The surface this binder covers is a stretch of beta sheet, with an exposed strand at its edge and a face lined with leucine, isoleucine and tyrosine side chains. It belongs to an RHS repeat domain-containing protein from Gammaproteobacteria, and the binder is a 64-residue minibinder.

Target sequence: DNARLLLTEIENERGEHYHLDYYSNGLIQRETGFDGRTTAYEYDLNGQLLKKIEFGDDGSELVTEYQRDSAGRLLVKTLADGSAVHYRYDALGRLVSVDDGHWPLAYEYDLQDRLITKRQGWGTTRYEYDALGQLSHCRLPDGS

Starting binder: GKIQFTIRNEEEFYELLRILKRSYDDDDDDDDDDLPASPIRPLFEKAWKLLKKDRGRFTVTLEQ

The two are predicted to dock like this:
């Protein structure tokens, strides 16, 4: 059979085309939407996204970059305007902080790796789970 | 070679997904807050949304 069939084109009833190109490893290299706008992607050796390039009609390029640690975890996402989002992890590799410089998010987990706290700005949301592991209560910053 | 399908309804869309044999990761349904997802996942979501919304016929091309 065809061990790898790749979706390369979608044509709608108006005759407009959505095109896709792939690297030899099967990851999307480039896509062009029905509006003619093209986005290109670059990946590290483990297949994780490193760069997204959005091409404007005027030839401009909006580049989003992703920096990762040696374990492949995302550390920094840098947007085309130069702003950055920083990610931090605990010793067990769980995401504990997302910081865009304005409203940082912080997360805490229980011993079973379930999210129990989300801090955003001065507001804190708490999560509780029943004996079956299902979310049983969500305590919003106002106590609800 | 190339294989083309005309997709006219929801059943034909699901058949296309089976033919593609791609992993559909539930993480693509995350709100894209600050964790990157595979570029392939948004493409499936776009194609599905277009097929659901437009109700028109689409021709889809697969290549090996």
């Amino acid at each position: 059979d065809n061990a790898r069939l790749l979706l390369t084109e979608i044509e709608n009833e108006r005759g407009e085309h959505y095109h896709l190109d792939y690297y030899s490893n099967g990851l999307i290299q480039r896509e062009t939407g029905f509006d003619g706008r093209t986005t290109a992607y670059e990946y590290d050796l483990n297949g994780q996204l490193l760069k997204k390039i959005e091409f404007g009609d005027d030839g401009s390029e909006l580049v989003t970059e992703y920096q990762r640690d040696s374990a492949g975890r995302l550390l920094v996402k840098t947007l085309a305007d130069g702003s950055a989002v920083h990610y931090r992890y605990d010793a067990l590799g769980r995401l504990v902080s997302v910081d865009d410089g304005h409203w940082p998010l912080a997360y805490e987990y229980d011993l079973q790796d379930r999210l129990i706290t989300k801090r955003q700005g001065w507001g804190t949301t708490r999560y509780e789970y029943d004996a079956l592991g299902q979310l049983s209560h969500c305590r919003l910053p106002d106590g609800s | 070679g190339k294989i083309q399908f005309t997709i006219r309804n929801e059943e034909e869309f699901y058949e296309l997904l089976r033919i593609l044999k791609r992993s559909y990761d539930d993480d693509d349904d995350d709100d894209d807050d600050d964790l990157p997802a595979s570029p392939i996942r948004p493409l499936f979501e776009k194609a599905w949304k277009l097929l659901k919304k437009d109700r028109g016929r689409f021709t889809v091309t697969l290549e090996q």

At the outset, the binder's second strand pairs with the target's edge through backbone hydrogen bonds from T59, T61 and E63, while its third helix lies across the face of the sheet. Each variant is made from the parent sequence, meaning the best design so far, and compared with it. All structures and outcomes here are computed rather than measured, so real binding may differ.

What does removing a charge from the binder's second helix with D34->N do? D34 has no steady contact with the target. Predicted affinity is about the same, and the parent sequence stays. The variant cannot be placed on the target with confidence, so there is no structural explanation to offer.

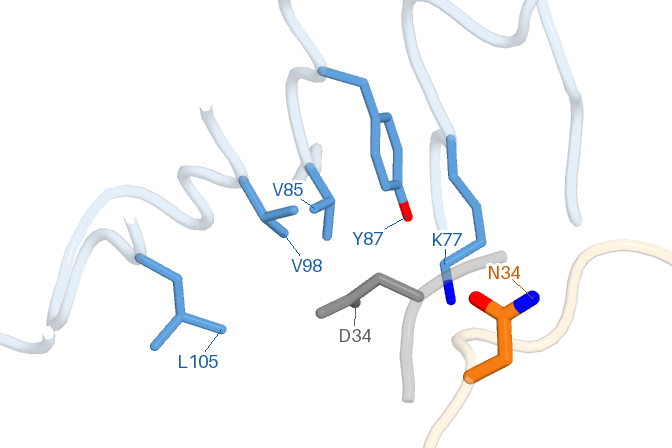
D34->N overlaid on the parent's pose near target K77, V85 and Y87, with the old side chain gray, the new one orange and target residues blue. These views use one predicted model apiece and draw its polar contacts as dashes; the text follows the consensus of the predictions, so the two can differ.

How does L62->F fare in the binder's pairing strand? L62 rests against target L5 and L7. The predicted effect is roughly neutral, and leucine is retained. Phenylalanine also reaches target L6, but the binder shifts, bringing its I3 onto target L5 and taking its I40 off target I28. These gains and losses may cancel.

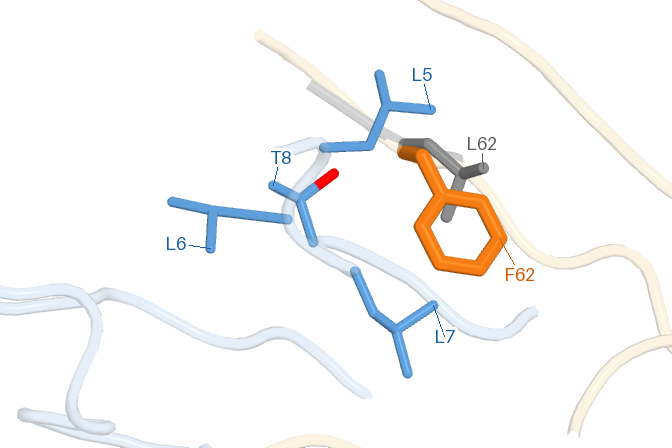
L62->F beside target L5, L6, L7 and T8.

What happens with P36->N/I40->M/P42->R? In the binder's third helix, I40 touches target I28, while neither proline has a steady partner. Predicted affinity increases greatly, and this becomes the parent sequence. M40 spans target Y22 and I28, and binder I3 and L35 now meet target L5 and Y87, respectively. N36 makes no lasting contact, and R42 sits near the like charge of target K52. Flexible methionine may fit this patch better, or removing prolines may let the helices settle, but no single substitution can take the credit.

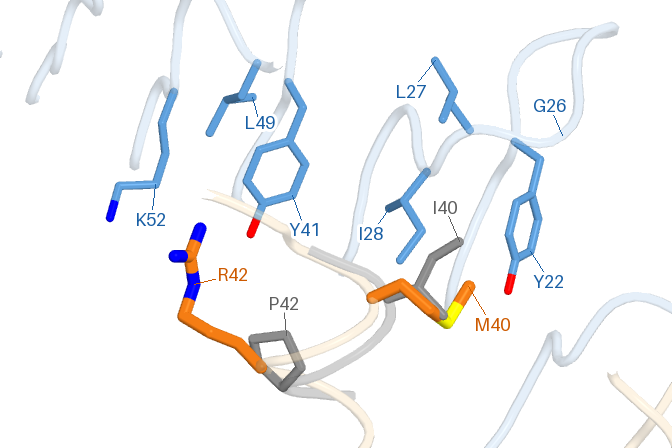
I40->M and P42->R with target residues including Y22, I28 and K52.

And L43->S/F58->N/E63->P? Binder L43 lies on target L7, Y18 and L20, and binder F58 on target I10. E63 hydrogen bonds to target T8 and the backbone of target L6. The combination is computed to be strongly unfavorable, and no reliable pose emerges. Two hydrophobic side chains become polar, and proline lacks the amide hydrogen used in strand pairing, so any of the three could be responsible.

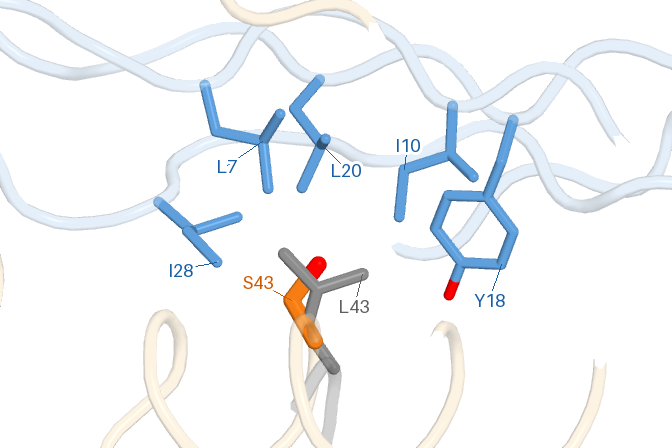
L43->S overlaid on the parent's pose among target L7, I10, Y18, L20 and I28.

What does an aromatic ring do in M40->F? The binder's methionine lies against target Y22 and I28. Predicted affinity decreases sharply. F40 holds no steady contact, although binder K46 and F58 pick up contacts elsewhere. A rigid ring probably cannot settle where the aliphatic chains of isoleucine and methionine can.

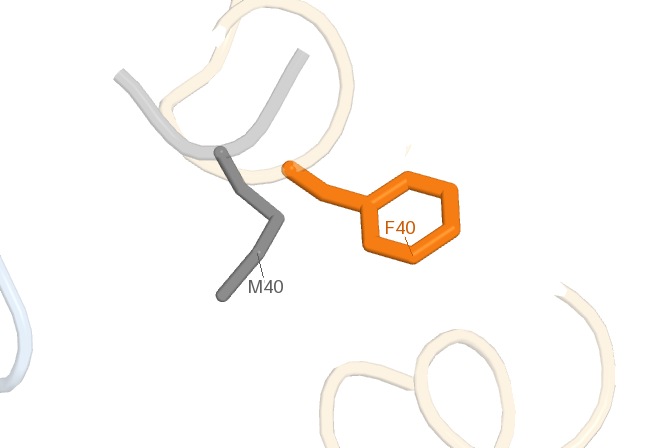
M40->F with the old binder overlaid on the new pose and no target residue close enough to draw.

How does that substitution behave within D32->E/M40->F/F58->L? Binder D32 has no regular partner, M40 touches target Y22 and I28, and F58 touches target I10. This variant underperforms badly in silico. F40 only grazes target Y22 and G26, L58 meets target I10 and N12, and E32 stays free. Since the ring at position 40 is costly alone, it is the likeliest cause.

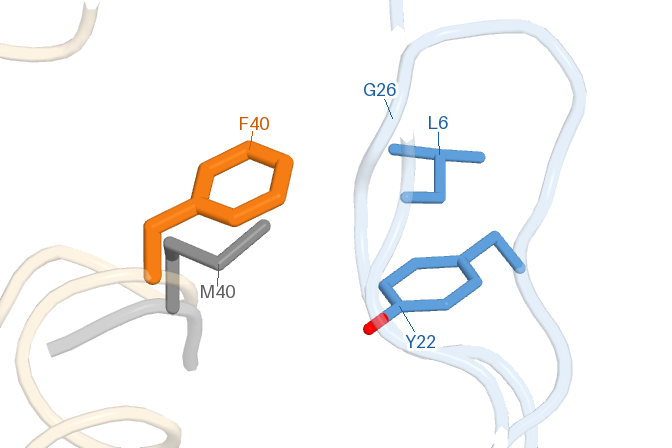
M40->F near target L6, Y22 and G26, with the old binder overlaid on the new pose.

What comes of trimming one carbon from the binder's first strand with I3->V? I3 leans on target L5. The predicted effect is negative. Valine no longer holds that contact, and binder M40 loses target Y22. The longer isoleucine may both reach the target and help seat the rest of the binder.

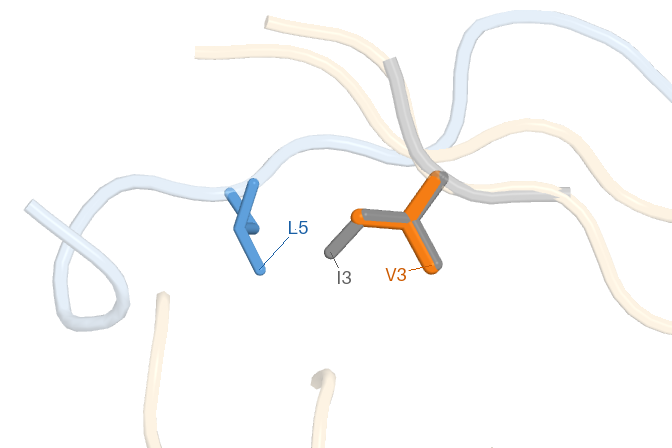
I3->V next to target L5.

What about K46->M in the binder's third helix? K46 lies against target Y18, without the salt bridge to target E31 that it has in the starting design. The variant outperforms the parent sequence in silico and replaces it. M46 keeps target Y18 and adds target F34, though binder L43 loses target L7. Methionine offers a similarly long chain without a charge, which plausibly suits these aromatic neighbors.

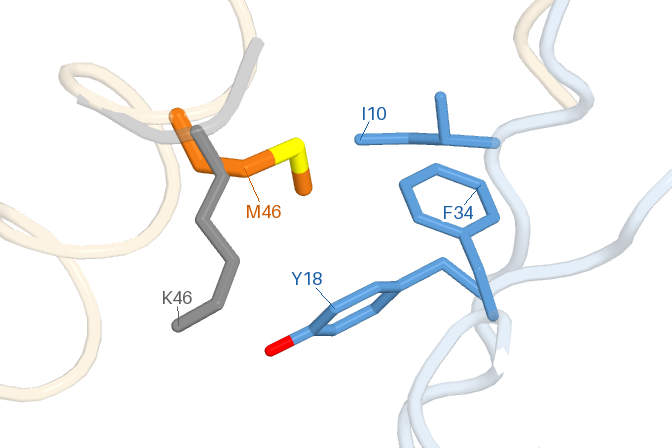
K46->M with target I10, Y18 and F34.

Where does Q4->R/P39->I/Q64->N lead? Binder Q4 has no steady contact, P39 nestles against target I28, Y41 and Y43, and the terminal Q64 touches target L5. Predicted affinity decreases. Binder R4 forms salt bridges with target E9 and E11, and N64 adds target A3, but I39 loses target Y43. Binder D34 and L35 also give up their links to target K77 and Y87. The new salt bridges apparently do not make up for the rearranged helix contacts.

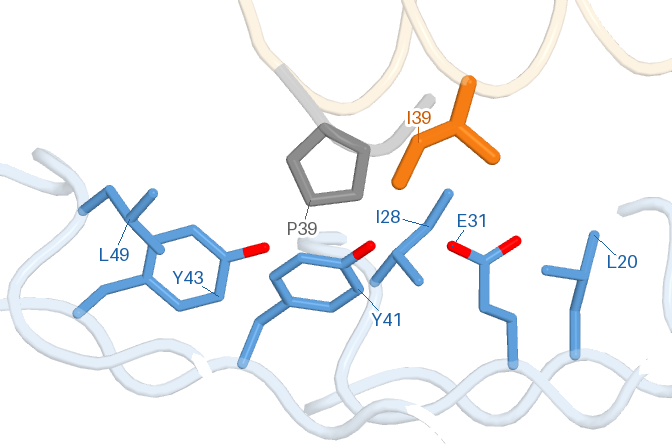
P39->I among target residues including I28, Y41 and Y43.

What does P39->I do alone? The proline sits early in the binder's third helix, against target I28, Y41 and Y43. The substitution is computed to be unfavorable. I39 again misses target Y43, and the binder's contacts with target K77, Y87 and Y22 lapse, even as its S23 and Y24 engage the target's edge. Proline's compact ring seems to fit the tyrosines better than a branched chain, which could explain the previous result too.

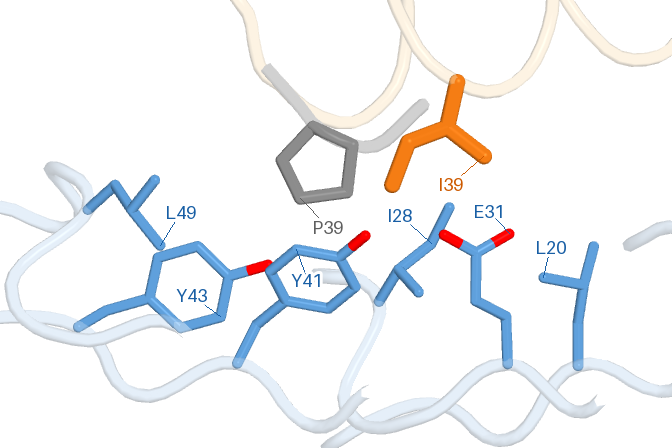
P39->I as a single substitution, with target I28, Y41, Y43 and L49.

How does L62->F play out in the current parent sequence? Binder L62 still sits on target L5 and L7. This time the predicted effect is strongly negative. F62 adds target L6 as before, but binder L20 leaves target L7, P39 leaves target Y43, and E63 loses its hydrogen bond to target T8. Bulk that the starting design tolerates appears to disturb this design's fit, so a neutral result need not transfer between backgrounds.

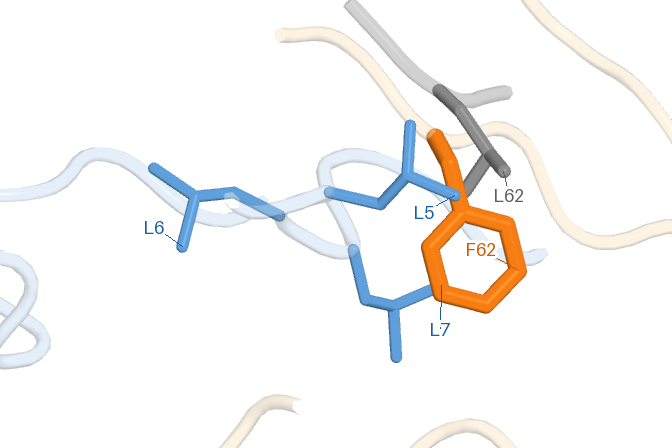
L62->F against target L5, L6 and L7.

What if it comes as part of N9->D/D31->E/L62->F? Binder N9, in a loop, and D31, in the second helix, have no steady partners, while L62 contacts target L5 and L7. Predicted affinity decreases steeply. Neither new acidic residue engages the target, and F62 again adds target L6. The binder shifts, making some new contacts but separating its L20 from target L7 and its P39 from target Y41. The phenylalanine is probably enough to explain the loss.

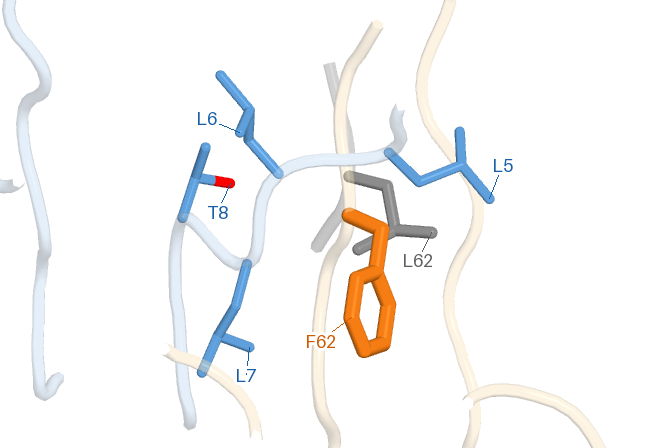
L62->F alongside target L5, L6, L7 and T8.

How does the pairing strand respond to V60->M? Binder V60 rests on target L7. The variant underperforms by a wide margin in silico. Methionine extends to target I10, and binder Y24 and L43 gain contacts at the edge strand, yet binder L20 loses target L7 and P39 loses target Y43. With the backbone held by strand pairing, a longer side chain may push neighboring parts of the binder out of place.

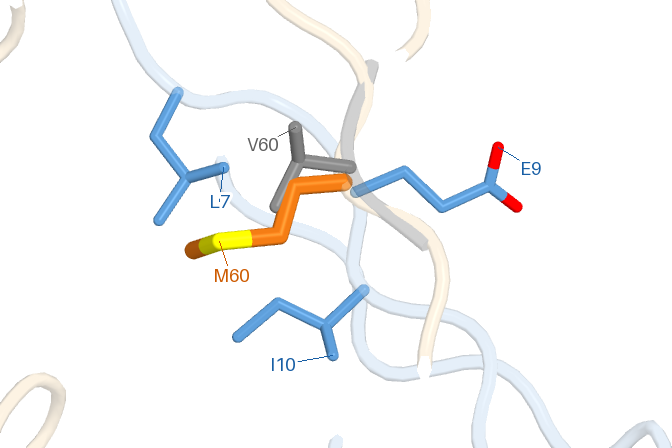
V60->M near target L7, E9 and I10.

What follows from L35->G/P39->L/L62->K? Binder L35 touches target Y87 and L95, P39 touches target I28, Y41 and Y43, and L62 touches target L5 and L7. This set is computed to be highly unfavorable. The binder adopts a different pose, with G35 and L39 disengaged and K62 against target A3 and L5. Altering three hydrophobic contact points at once likely undoes the original arrangement, though their shares cannot be separated.

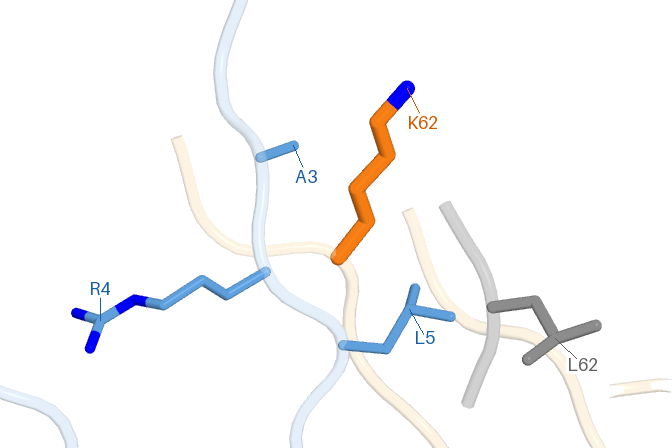
L62->K by target A3, R4 and L5, with the old binder overlaid on the new pose.

How about S23->N/P39->I/L62->F? S23, in a binder loop, has no stable contact; P39 sits on target I28, Y41 and Y43, and L62 on target L5 and L7. The predicted effect is large and negative. In a shifted pose, N23 merely brushes target A3, R4 and L5, I39 lacks target Y43, and F62 adds target L6. The latter two substitutions are each unfavorable alone in this parent sequence, and the asparagine evidently does not rescue them.

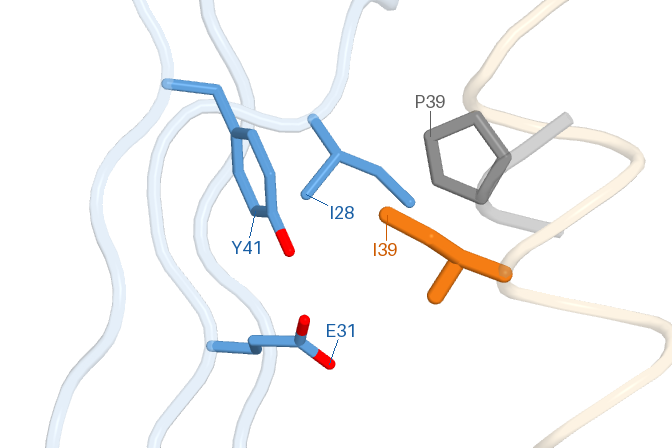
P39->I near target I28, E31 and Y41, with the old binder overlaid on the new pose.

What does V60->F change? The binder's small, branched valine contacts target L7. Predicted affinity decreases markedly. F60 reaches target I10 as well, and the binder shifts, its R57 and F58 gaining contacts while its L20, D34 and L35 lose target L7, K77 and Y87, respectively. A flexible chain and a ring both do poorly here, which suggests that size is the problem.

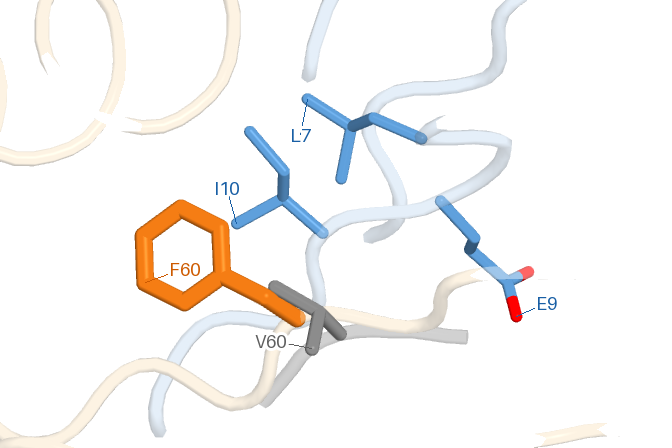
V60->F with target L7, E9 and I10.

What is the effect of L35->E/A47->S/F58->Y? Binder L35 lies on target Y87 and L95, while A47 skims target I10 and F58 rests against it. The variant underperforms severely in silico and has no dependable pose. A charge facing a hydrophobic patch, or new hydroxyl groups near target I10, could be costly, but there are no contacts to decide between them.

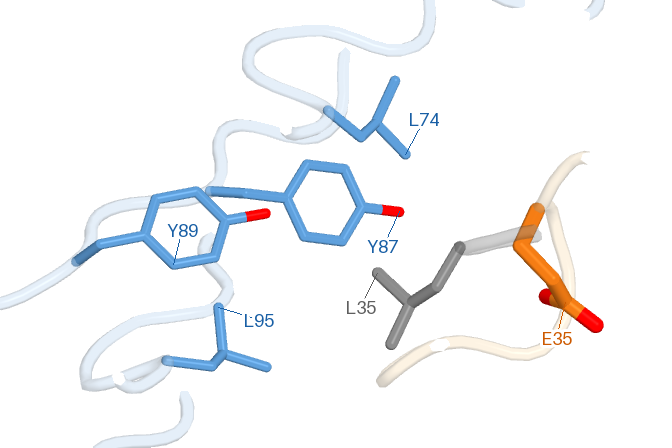
L35->E with target L74, Y87, Y89 and L95.

The best design overall carries P36->N/I40->M/P42->R/K46->M. Its predicted affinity is far higher than the starting design's, and its interface is modelled with confidence.

Final binder: GKIQFTIRNEEEFYELLRILKRSYDDDDDDDDDDLNASPMRRLFEMAWKLLKKDRGRFTVTLEQ

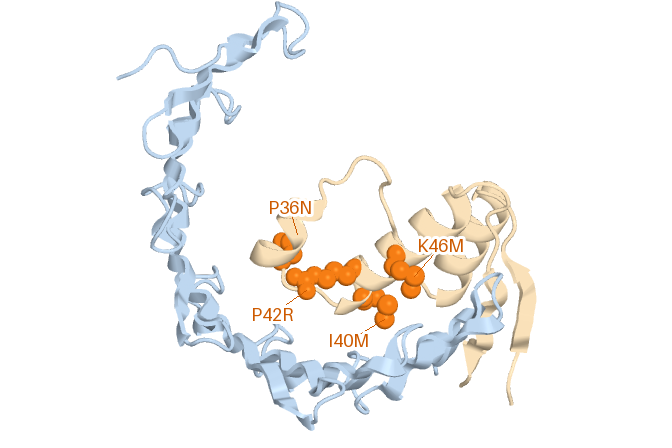
The final complex, with the target pale blue, the binder pale orange and side chains that differ from the start shown as orange spheres.

The predictions favor a binder that extends the target's sheet and covers its face with closely fitting hydrophobic side chains. Binder T59, T61 and E63 supply the backbone pairing, and R57 adds a salt bridge to target E13. Between the pairing residues, modest aliphatic side chains do best: valine at 60 against target L7 and leucine at 62 against target L5 and L7. F58 covers target I10, and isoleucine is preferred to valine at binder position 3.

Across the face, the predictions favor a compact proline at binder position 39 against target I28, Y41 and Y43, a flexible methionine at 40 by target Y22 and I28, and methionine over lysine at 46 by target Y18 and F34. Binder leucines 35 and 43 complete the hydrophobic cover, though they are only tested alongside other substitutions.

The changes to avoid are phenylalanine at binder position 40, extra bulk at 60 or 62, replacement of P39, and combinations that make the hydrophobic contacts polar or put proline in the pairing strand. On this surface, a larger side chain can touch more of the target and still lower predicted affinity, probably by unseating contacts elsewhere.